# A minibinder for AP-4-A phosphorylase, edit by edit

The surface that the binder covered on AP-4-A phosphorylase consisted mostly of loops. It included an arginine-bearing N-terminal segment, a hydrophobic patch on neighboring strands, and a short helix leading into a loop rich in aromatic residues. The binder was a 66-residue minibinder with three helices.

Target sequence: MRGGRGARSQPEDIVLQNDKVTAFVALGWWPNNPGHVLVVPNPRYENLYDLPLEYGAAVHAASREVALAMKAVHGCHGVSTRQHNEPAGFQEVWHYHLHVFPRWEGDDLYLLSPYRRDTTLEERLPYARKLREFLSRKR

Starting binder sequence: MLTKEEELEEMKDEYRERIAKMPPPDSPVTKEFFEASEENRELFEEIMDLSDELGLDPWDQIRELF

All structures and binding outcomes described here were computed predictions, not measurements. Each step edited the best binder so far, called the incumbent.

## Around target Pro87 and the strand patch

Step 1 put glutamine in place of Val29 and glutamate in place of Pro58. Val29, in the binder's loop, had rested on target Ala88 and Phe90, while Pro58, in helix 3, had no regular partner. Judged against the starting design, the variant's predicted hold was firmer, and it became the incumbent. Gln29 stayed against target Phe90 and hydrogen-bonded to the Pro87 backbone, and Glu58 lay against target Arg44 and bonded to its backbone. Satisfying exposed backbone groups may have helped, though neither edit was tested alone.

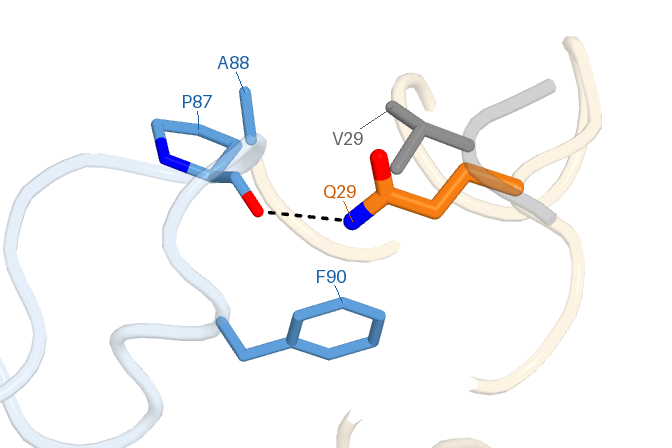
Glutamine (orange) in place of Val29 (gray), with target Pro87, Ala88 and Phe90 in blue. In every panel, a dashed line is a polar contact in that particular model; some don't hold up in repeat predictions, and the text doesn't count them.

Step 2 tried isoleucine in place of Phe34 and asparagine in place of Ser37, in helix 2. Both old residues had touched target Pro87, and Phe34 also Ala88. This variant was expected to bind far more weakly than the incumbent, and it was dropped. Ile34 reached only Pro87, Asn37 added target Trp94 and a hydrogen bond to the Gln91 backbone, and binder Gln29 lost its bond to Pro87. The larger residue at 37 may have shifted the helix.

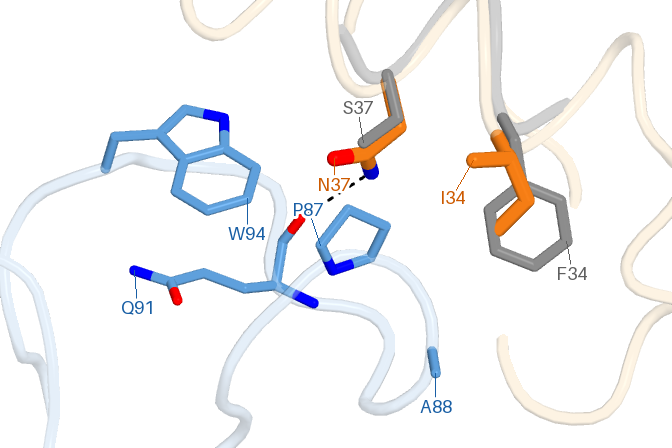
Asparagine in place of Ser37 and isoleucine in place of Phe34, with target Pro87, Ala88, Gln91 and Trp94.

Step 3 combined phenylalanine in place of Gln29, threonine in place of both Ser37 and Arg63, and glutamine in place of Trp59. Gln29 and Ser37 had met target Pro87; Trp59 had covered target Thr22, Phe24 and Val40, and Arg63 the stretch from Ser9 to Pro11. The variant was predicted to show weaker binding, so the incumbent stayed. Phe29 touched target Ala88 and Phe90, Thr37 added Trp94, Gln59 met Gln17 and Asn42, and Thr63 met Phe24. Losing the arginine's reach to the target's Ser9 backbone was one plausible cost.

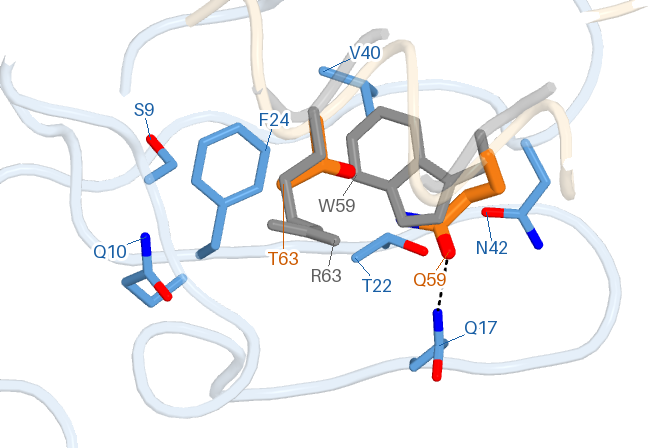
Glutamine in place of Trp59 and threonine in place of Arg63, with target Ser9, Gln17, Phe24 and Asn42.

## Target Arg8 and the His84 region

Step 4 put isoleucine in place of Glu10 and lysine in place of Glu17, helix 1 residues without lasting target contacts. The modelled hold was neither firmer nor looser than the incumbent's, and the edits were not kept. Neither new side chain engaged the target, which probably explained the result.

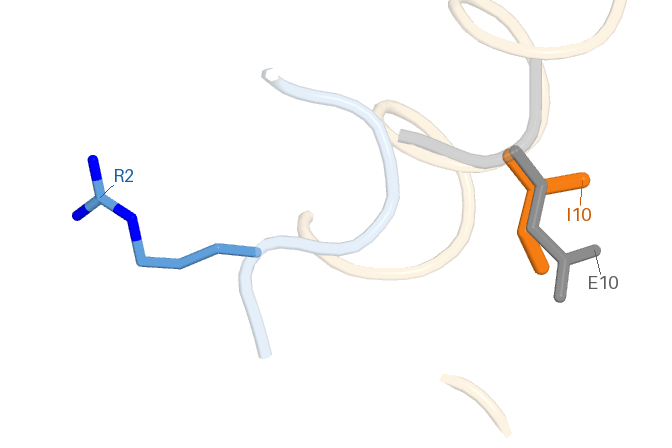
Isoleucine in place of Glu10, with target Arg2.

Step 5 introduced isoleucine in place of Asp26, which had grazed target Phe90, and asparagine in place of Glu64, which had formed a salt bridge with target Arg8. The variant was expected to bind more weakly than the incumbent and was set aside. Ile26 leaned on target Pro114, and Asn64 touched Arg8 without the charge pairing. Binder Pro25 lost target His84 and its backbone bond to Ser113, suggesting a displaced loop.

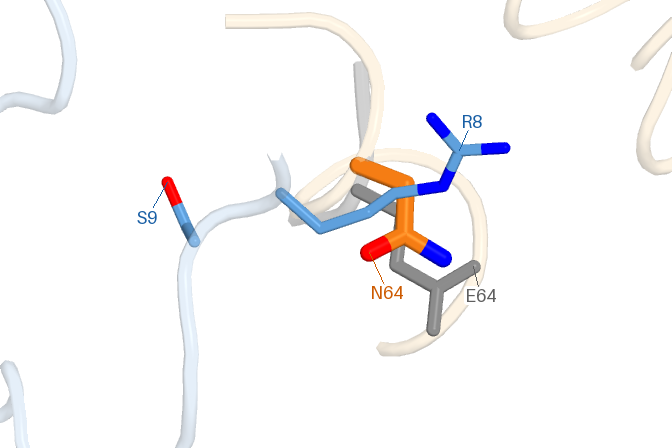
Asparagine in place of Glu64, with target Arg8 and Ser9.

Step 6 brought glutamate in place of both Pro25 and Asp52, tyrosine in place of Phe33, and glutamine in place of Glu64. On the target, Pro25 had met His84 and Ser113, Phe33 had met Phe90, and Glu64 Arg8; Asp52 had no steady partner. Binding was predicted to be stronger, and this variant became the incumbent. Glu25 added a salt bridge to target Arg82, a hydrogen bond to His84 and contact with Phe90. Tyr33 hydrogen-bonded to the target's Pro87 backbone and Gln64 to Arg8, while Glu52 stayed free. Tyrosine's hydroxyl offered a bond that phenylalanine could not, but the gain could not be assigned to one edit.

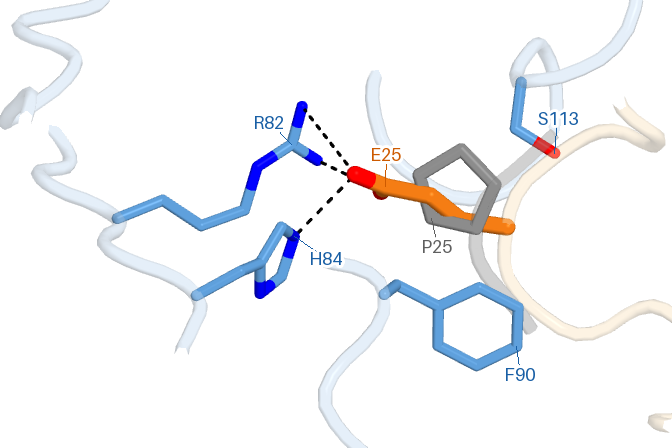
Glutamate in place of Pro25, with target Arg82, His84, Phe90 and Ser113.

Step 7 put arginine in place of Lys12, which had lain against target Arg8 despite their like charges, and lysine in place of Pro23, which had brushed target Glu92. Judged against the incumbent, the predicted hold was far looser, and both edits were discarded. Arg12 remained near Arg8 without packing against it, and Lys23 found no partner. Binder Glu9 lost its backbone bond to Arg8, and binder Glu25 its bonds to His84 and Ser113. Charge repulsion and a more flexible loop could both have contributed.

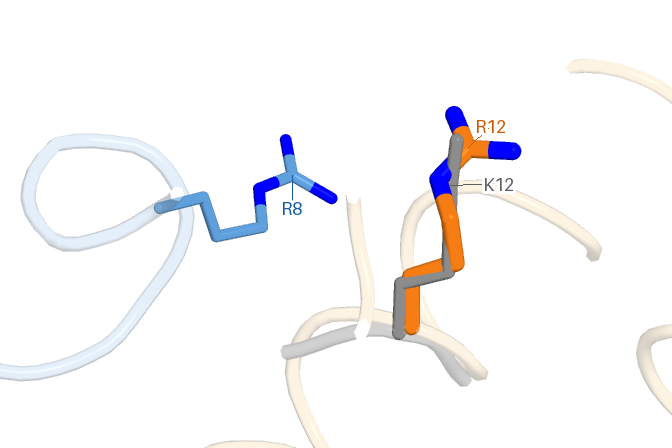
Arginine in place of Lys12, with target Arg8.

Step 8 tried proline in place of Asp13, a partner of target Arg5 and Arg8, and leucine in place of Glu25, which had bonded to target Arg82, His84 and Ser113. The variant was expected to bind more weakly than the incumbent and was dropped. Pro13 made no lasting contact, while Leu25 lay on target His84, Phe90 and Tyr110 without the polar bonds. Proline may have distorted helix 1, since binder Glu9 and Lys12 also lost contacts with Arg8.

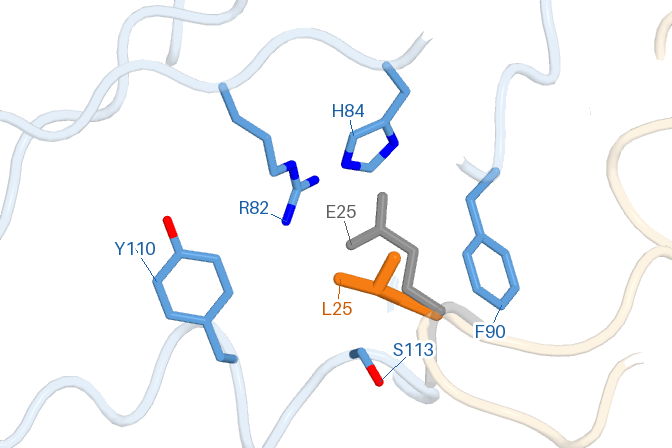
Leucine in place of Glu25, with target Arg82, His84, Phe90, Tyr110 and Ser113.

## Target Phe90 and the interface rim

Step 9 put proline in place of both Glu25 and Glu58, valine in place of Gln29, and leucine in place of Phe34. The glutamates had engaged target Arg82 and Arg44 respectively, and the other two Pro87 and Ala88. Modelled binding was on par with the incumbent, which stayed. Pro25 rested on target His84 and Phe90, Val29 on Ala88 and Phe90, and Leu34 on Pro87 and Ala88; Pro58 was unengaged. The polar bonds gained earlier at 25, 29 and 58 thus seemed dispensable here, perhaps offset by new contacts such as binder Asp26 bonding to target Ser113.

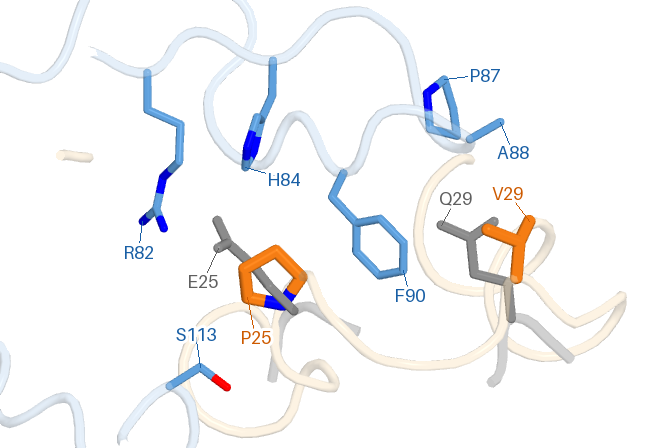
Proline in place of Glu25 and valine in place of Gln29, with target Arg82, His84, Ala88 and Phe90.

Step 10 paired valine in place of Gln29, which had bonded to the backbone of target Pro87 and Ala88, with lysine in place of the binder's unengaged Glu46. The computed hold was neither firmer nor looser, leaving the incumbent unchanged. Val29 touched only target Phe90 and Lys46 stayed free, again suggesting that glutamine's bonds added little.

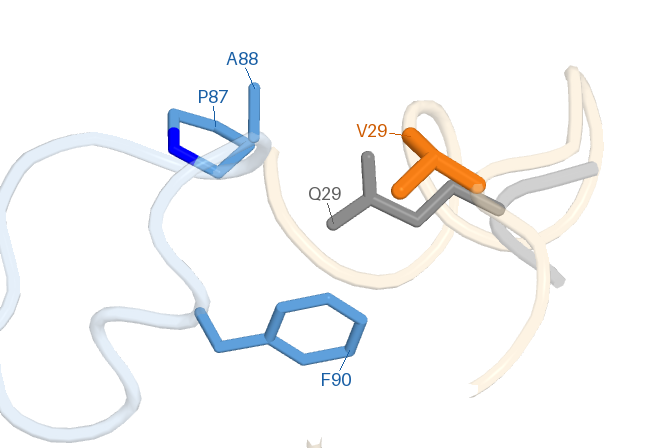
Valine in place of Gln29, with target Pro87, Ala88 and Phe90.

Step 11 tested phenylalanine in place of Gln64, a hydrogen-bond partner of target Arg8. The variant was expected to bind about as tightly as the incumbent and was not adopted. Phe64 lay against Arg8, while binder Glu10 paired with target Arg5 and binder Glu58 lost target Arg44. The hydrogen bond from position 64 appeared replaceable.

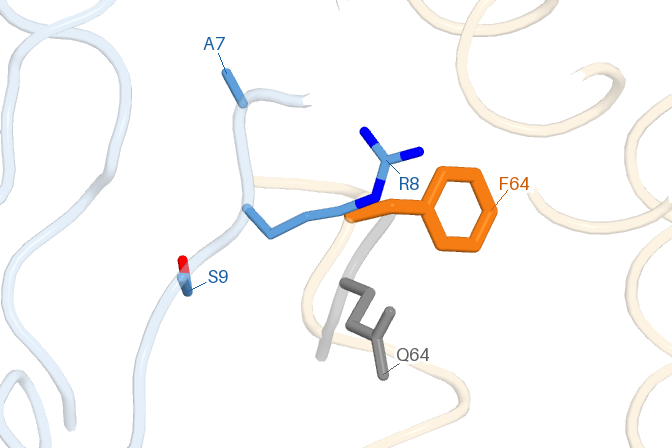
Phenylalanine in place of Gln64, with target Ala7, Arg8 and Ser9.

Step 12 put tryptophan in place of Phe34, which had covered target Pro87 and Ala88. Predicted binding was on par with the incumbent, so phenylalanine remained. The larger ring touched the same residues and apparently found nothing more to bury.

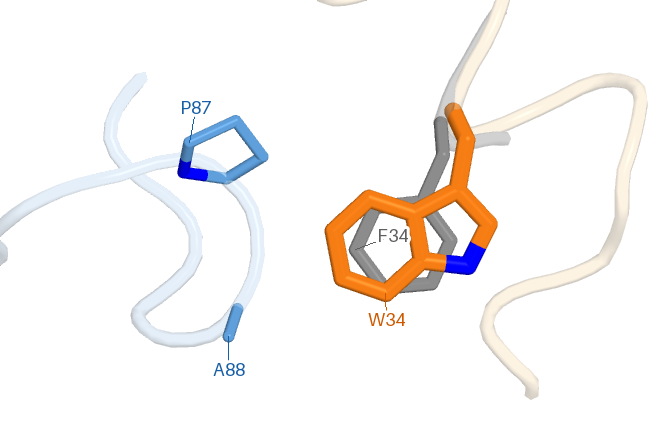
Tryptophan in place of Phe34, with target Pro87 and Ala88.

Step 13 placed serine in place of Glu14, a helix 1 residue with no persistent target partner. Against the incumbent, the modelled hold was essentially unchanged, and the edit was left behind. Serine was equally unengaged, as would suit a position outside the interface.

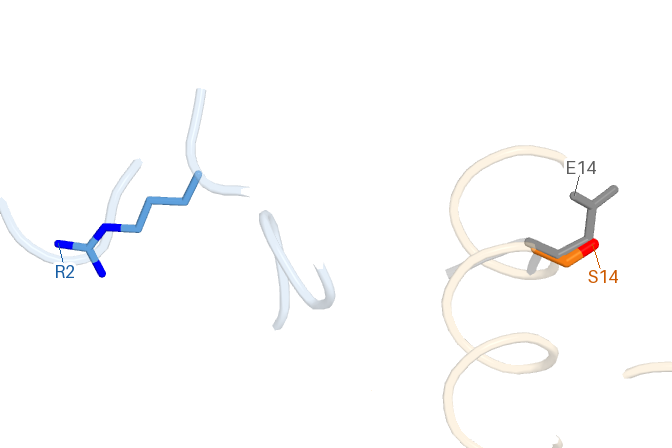
Serine in place of Glu14, with target Arg2.

## Helix 3 and the binder's loop

Step 14 tested alanine in place of Trp59, which had rested on target Thr22 and Val40. This variant was expected to bind more tightly, and it became the incumbent. Ala59 touched target Asn42. Binder Tyr15 gained target Val93 and a hydrogen bond to the Trp94 backbone, and binder Phe44 reached target His95, although binder Arg63 and Gln64 lost some packing. The bulky tryptophan had probably kept the rest of the binder from seating closely.

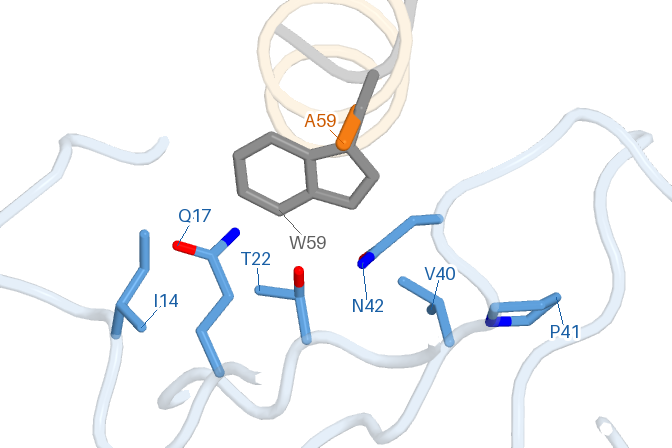
Alanine in place of Trp59, with target Thr22, Val40 and Asn42.

Step 15 combined glycine in place of Ser27, tyrosine in place of both Glu58 and Arg63, and asparagine in place of Ala59. On the target, Ser27 had skimmed Phe90, Glu58 had met Pro43 and Arg44, Ala59 had met Asn42, and Arg63 had hydrogen-bonded to Ser9 and Gln10. Binding was predicted to be far weaker than the incumbent's, and the variant was rejected. Gly27 still skimmed Phe90, and Tyr58 and Asn59 bonded to target His95 and Asn42 respectively. However, Tyr63 lacked the arginine's hydrogen bonds, and the recent gains of binder Tyr15 and Phe44 vanished. Added bulk on helix 3 may have undone the closer seating.

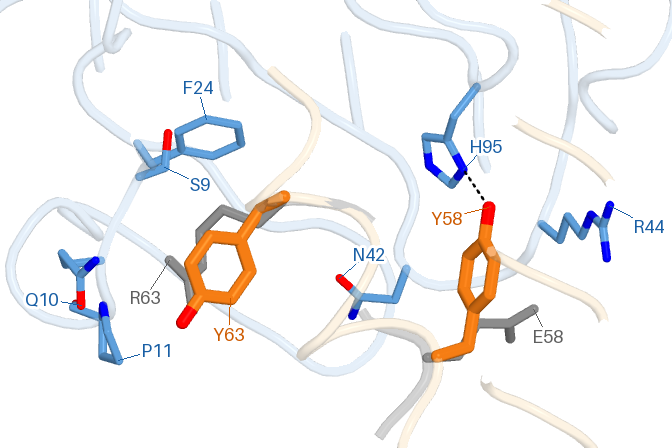
Tyrosine in place of Arg63 and of Glu58, with target Ser9, Gln10, Phe24, Arg44 and His95.

Step 16 introduced proline in place of Glu25, glycine in place of Asp26, arginine in place of Phe34, and glutamine in place of Glu58. Their target partners had included, respectively, Arg82, Phe90 (faintly), Pro87 and Arg44. The predicted hold was neither firmer nor looser, and the incumbent stood. Pro25 rested on target His84 and Phe90, Gly26 still grazed Phe90, Arg34 disengaged, and Gln58 bonded to the Arg44 backbone. Either the lost contacts mattered little or the new bond offset them.

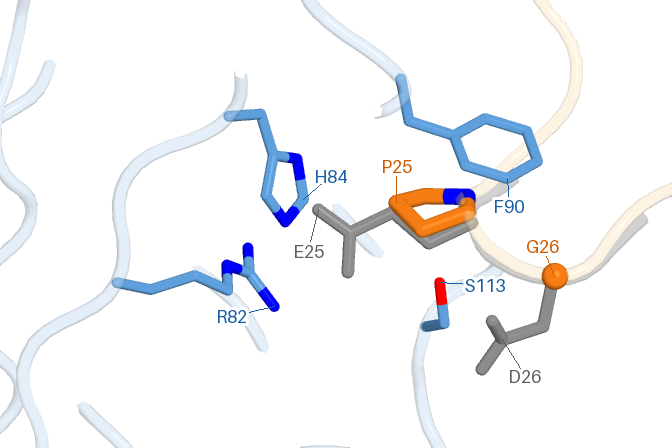
Proline in place of Glu25 and glycine in place of Asp26, with target Arg82, His84, Phe90 and Ser113.

## The whole interface

The best design came from step 14 and was predicted to bind far more strongly than the start. It carried Glu25, Gln29, Tyr33, Glu52, Glu58, Ala59 and Gln64, and its interface was modelled with confidence.

Final binder sequence: MLTKEEELEEMKDEYRERIAKMPPEDSPQTKEYFEASEENRELFEEIMDLSEELGLDEADQIRQLF

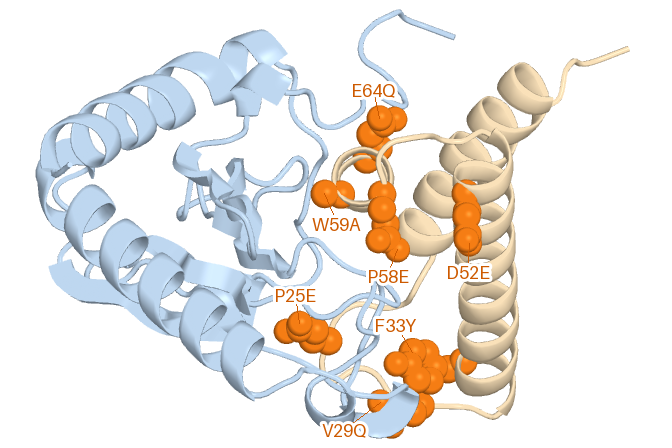
The final complex, with the target pale blue, the binder pale orange and side chains that differ from the start as orange spheres.

The predictions favored a small side chain at binder position 59, the only gain traced to a single edit. They also favored designs that kept Arg63 for hydrogen bonds to target Ser9 and Gln10, a compact Ser37 against target Pro87, and Glu9, Lys12 and Asp13 around target Arg8, though that evidence was indirect or came from combined edits. Binder Tyr33 joined aromatic packing to a backbone bond, but was never tested alone. Binder Tyr15, Phe44, Ile62 and Phe66 supplied hydrophobic contact around target Val93 to His97, and were never edited.

Binder positions 25, 29, 34, 58 and 64 accepted both polar and nonpolar residues in at least some combinations. The predictions argued against proline within helix 1, enlarging position 37, replacing Lys12 and Pro23 together, and crowding helix 3. Overall, they favored preserving the fit across the whole surface over adding local hydrogen bonds.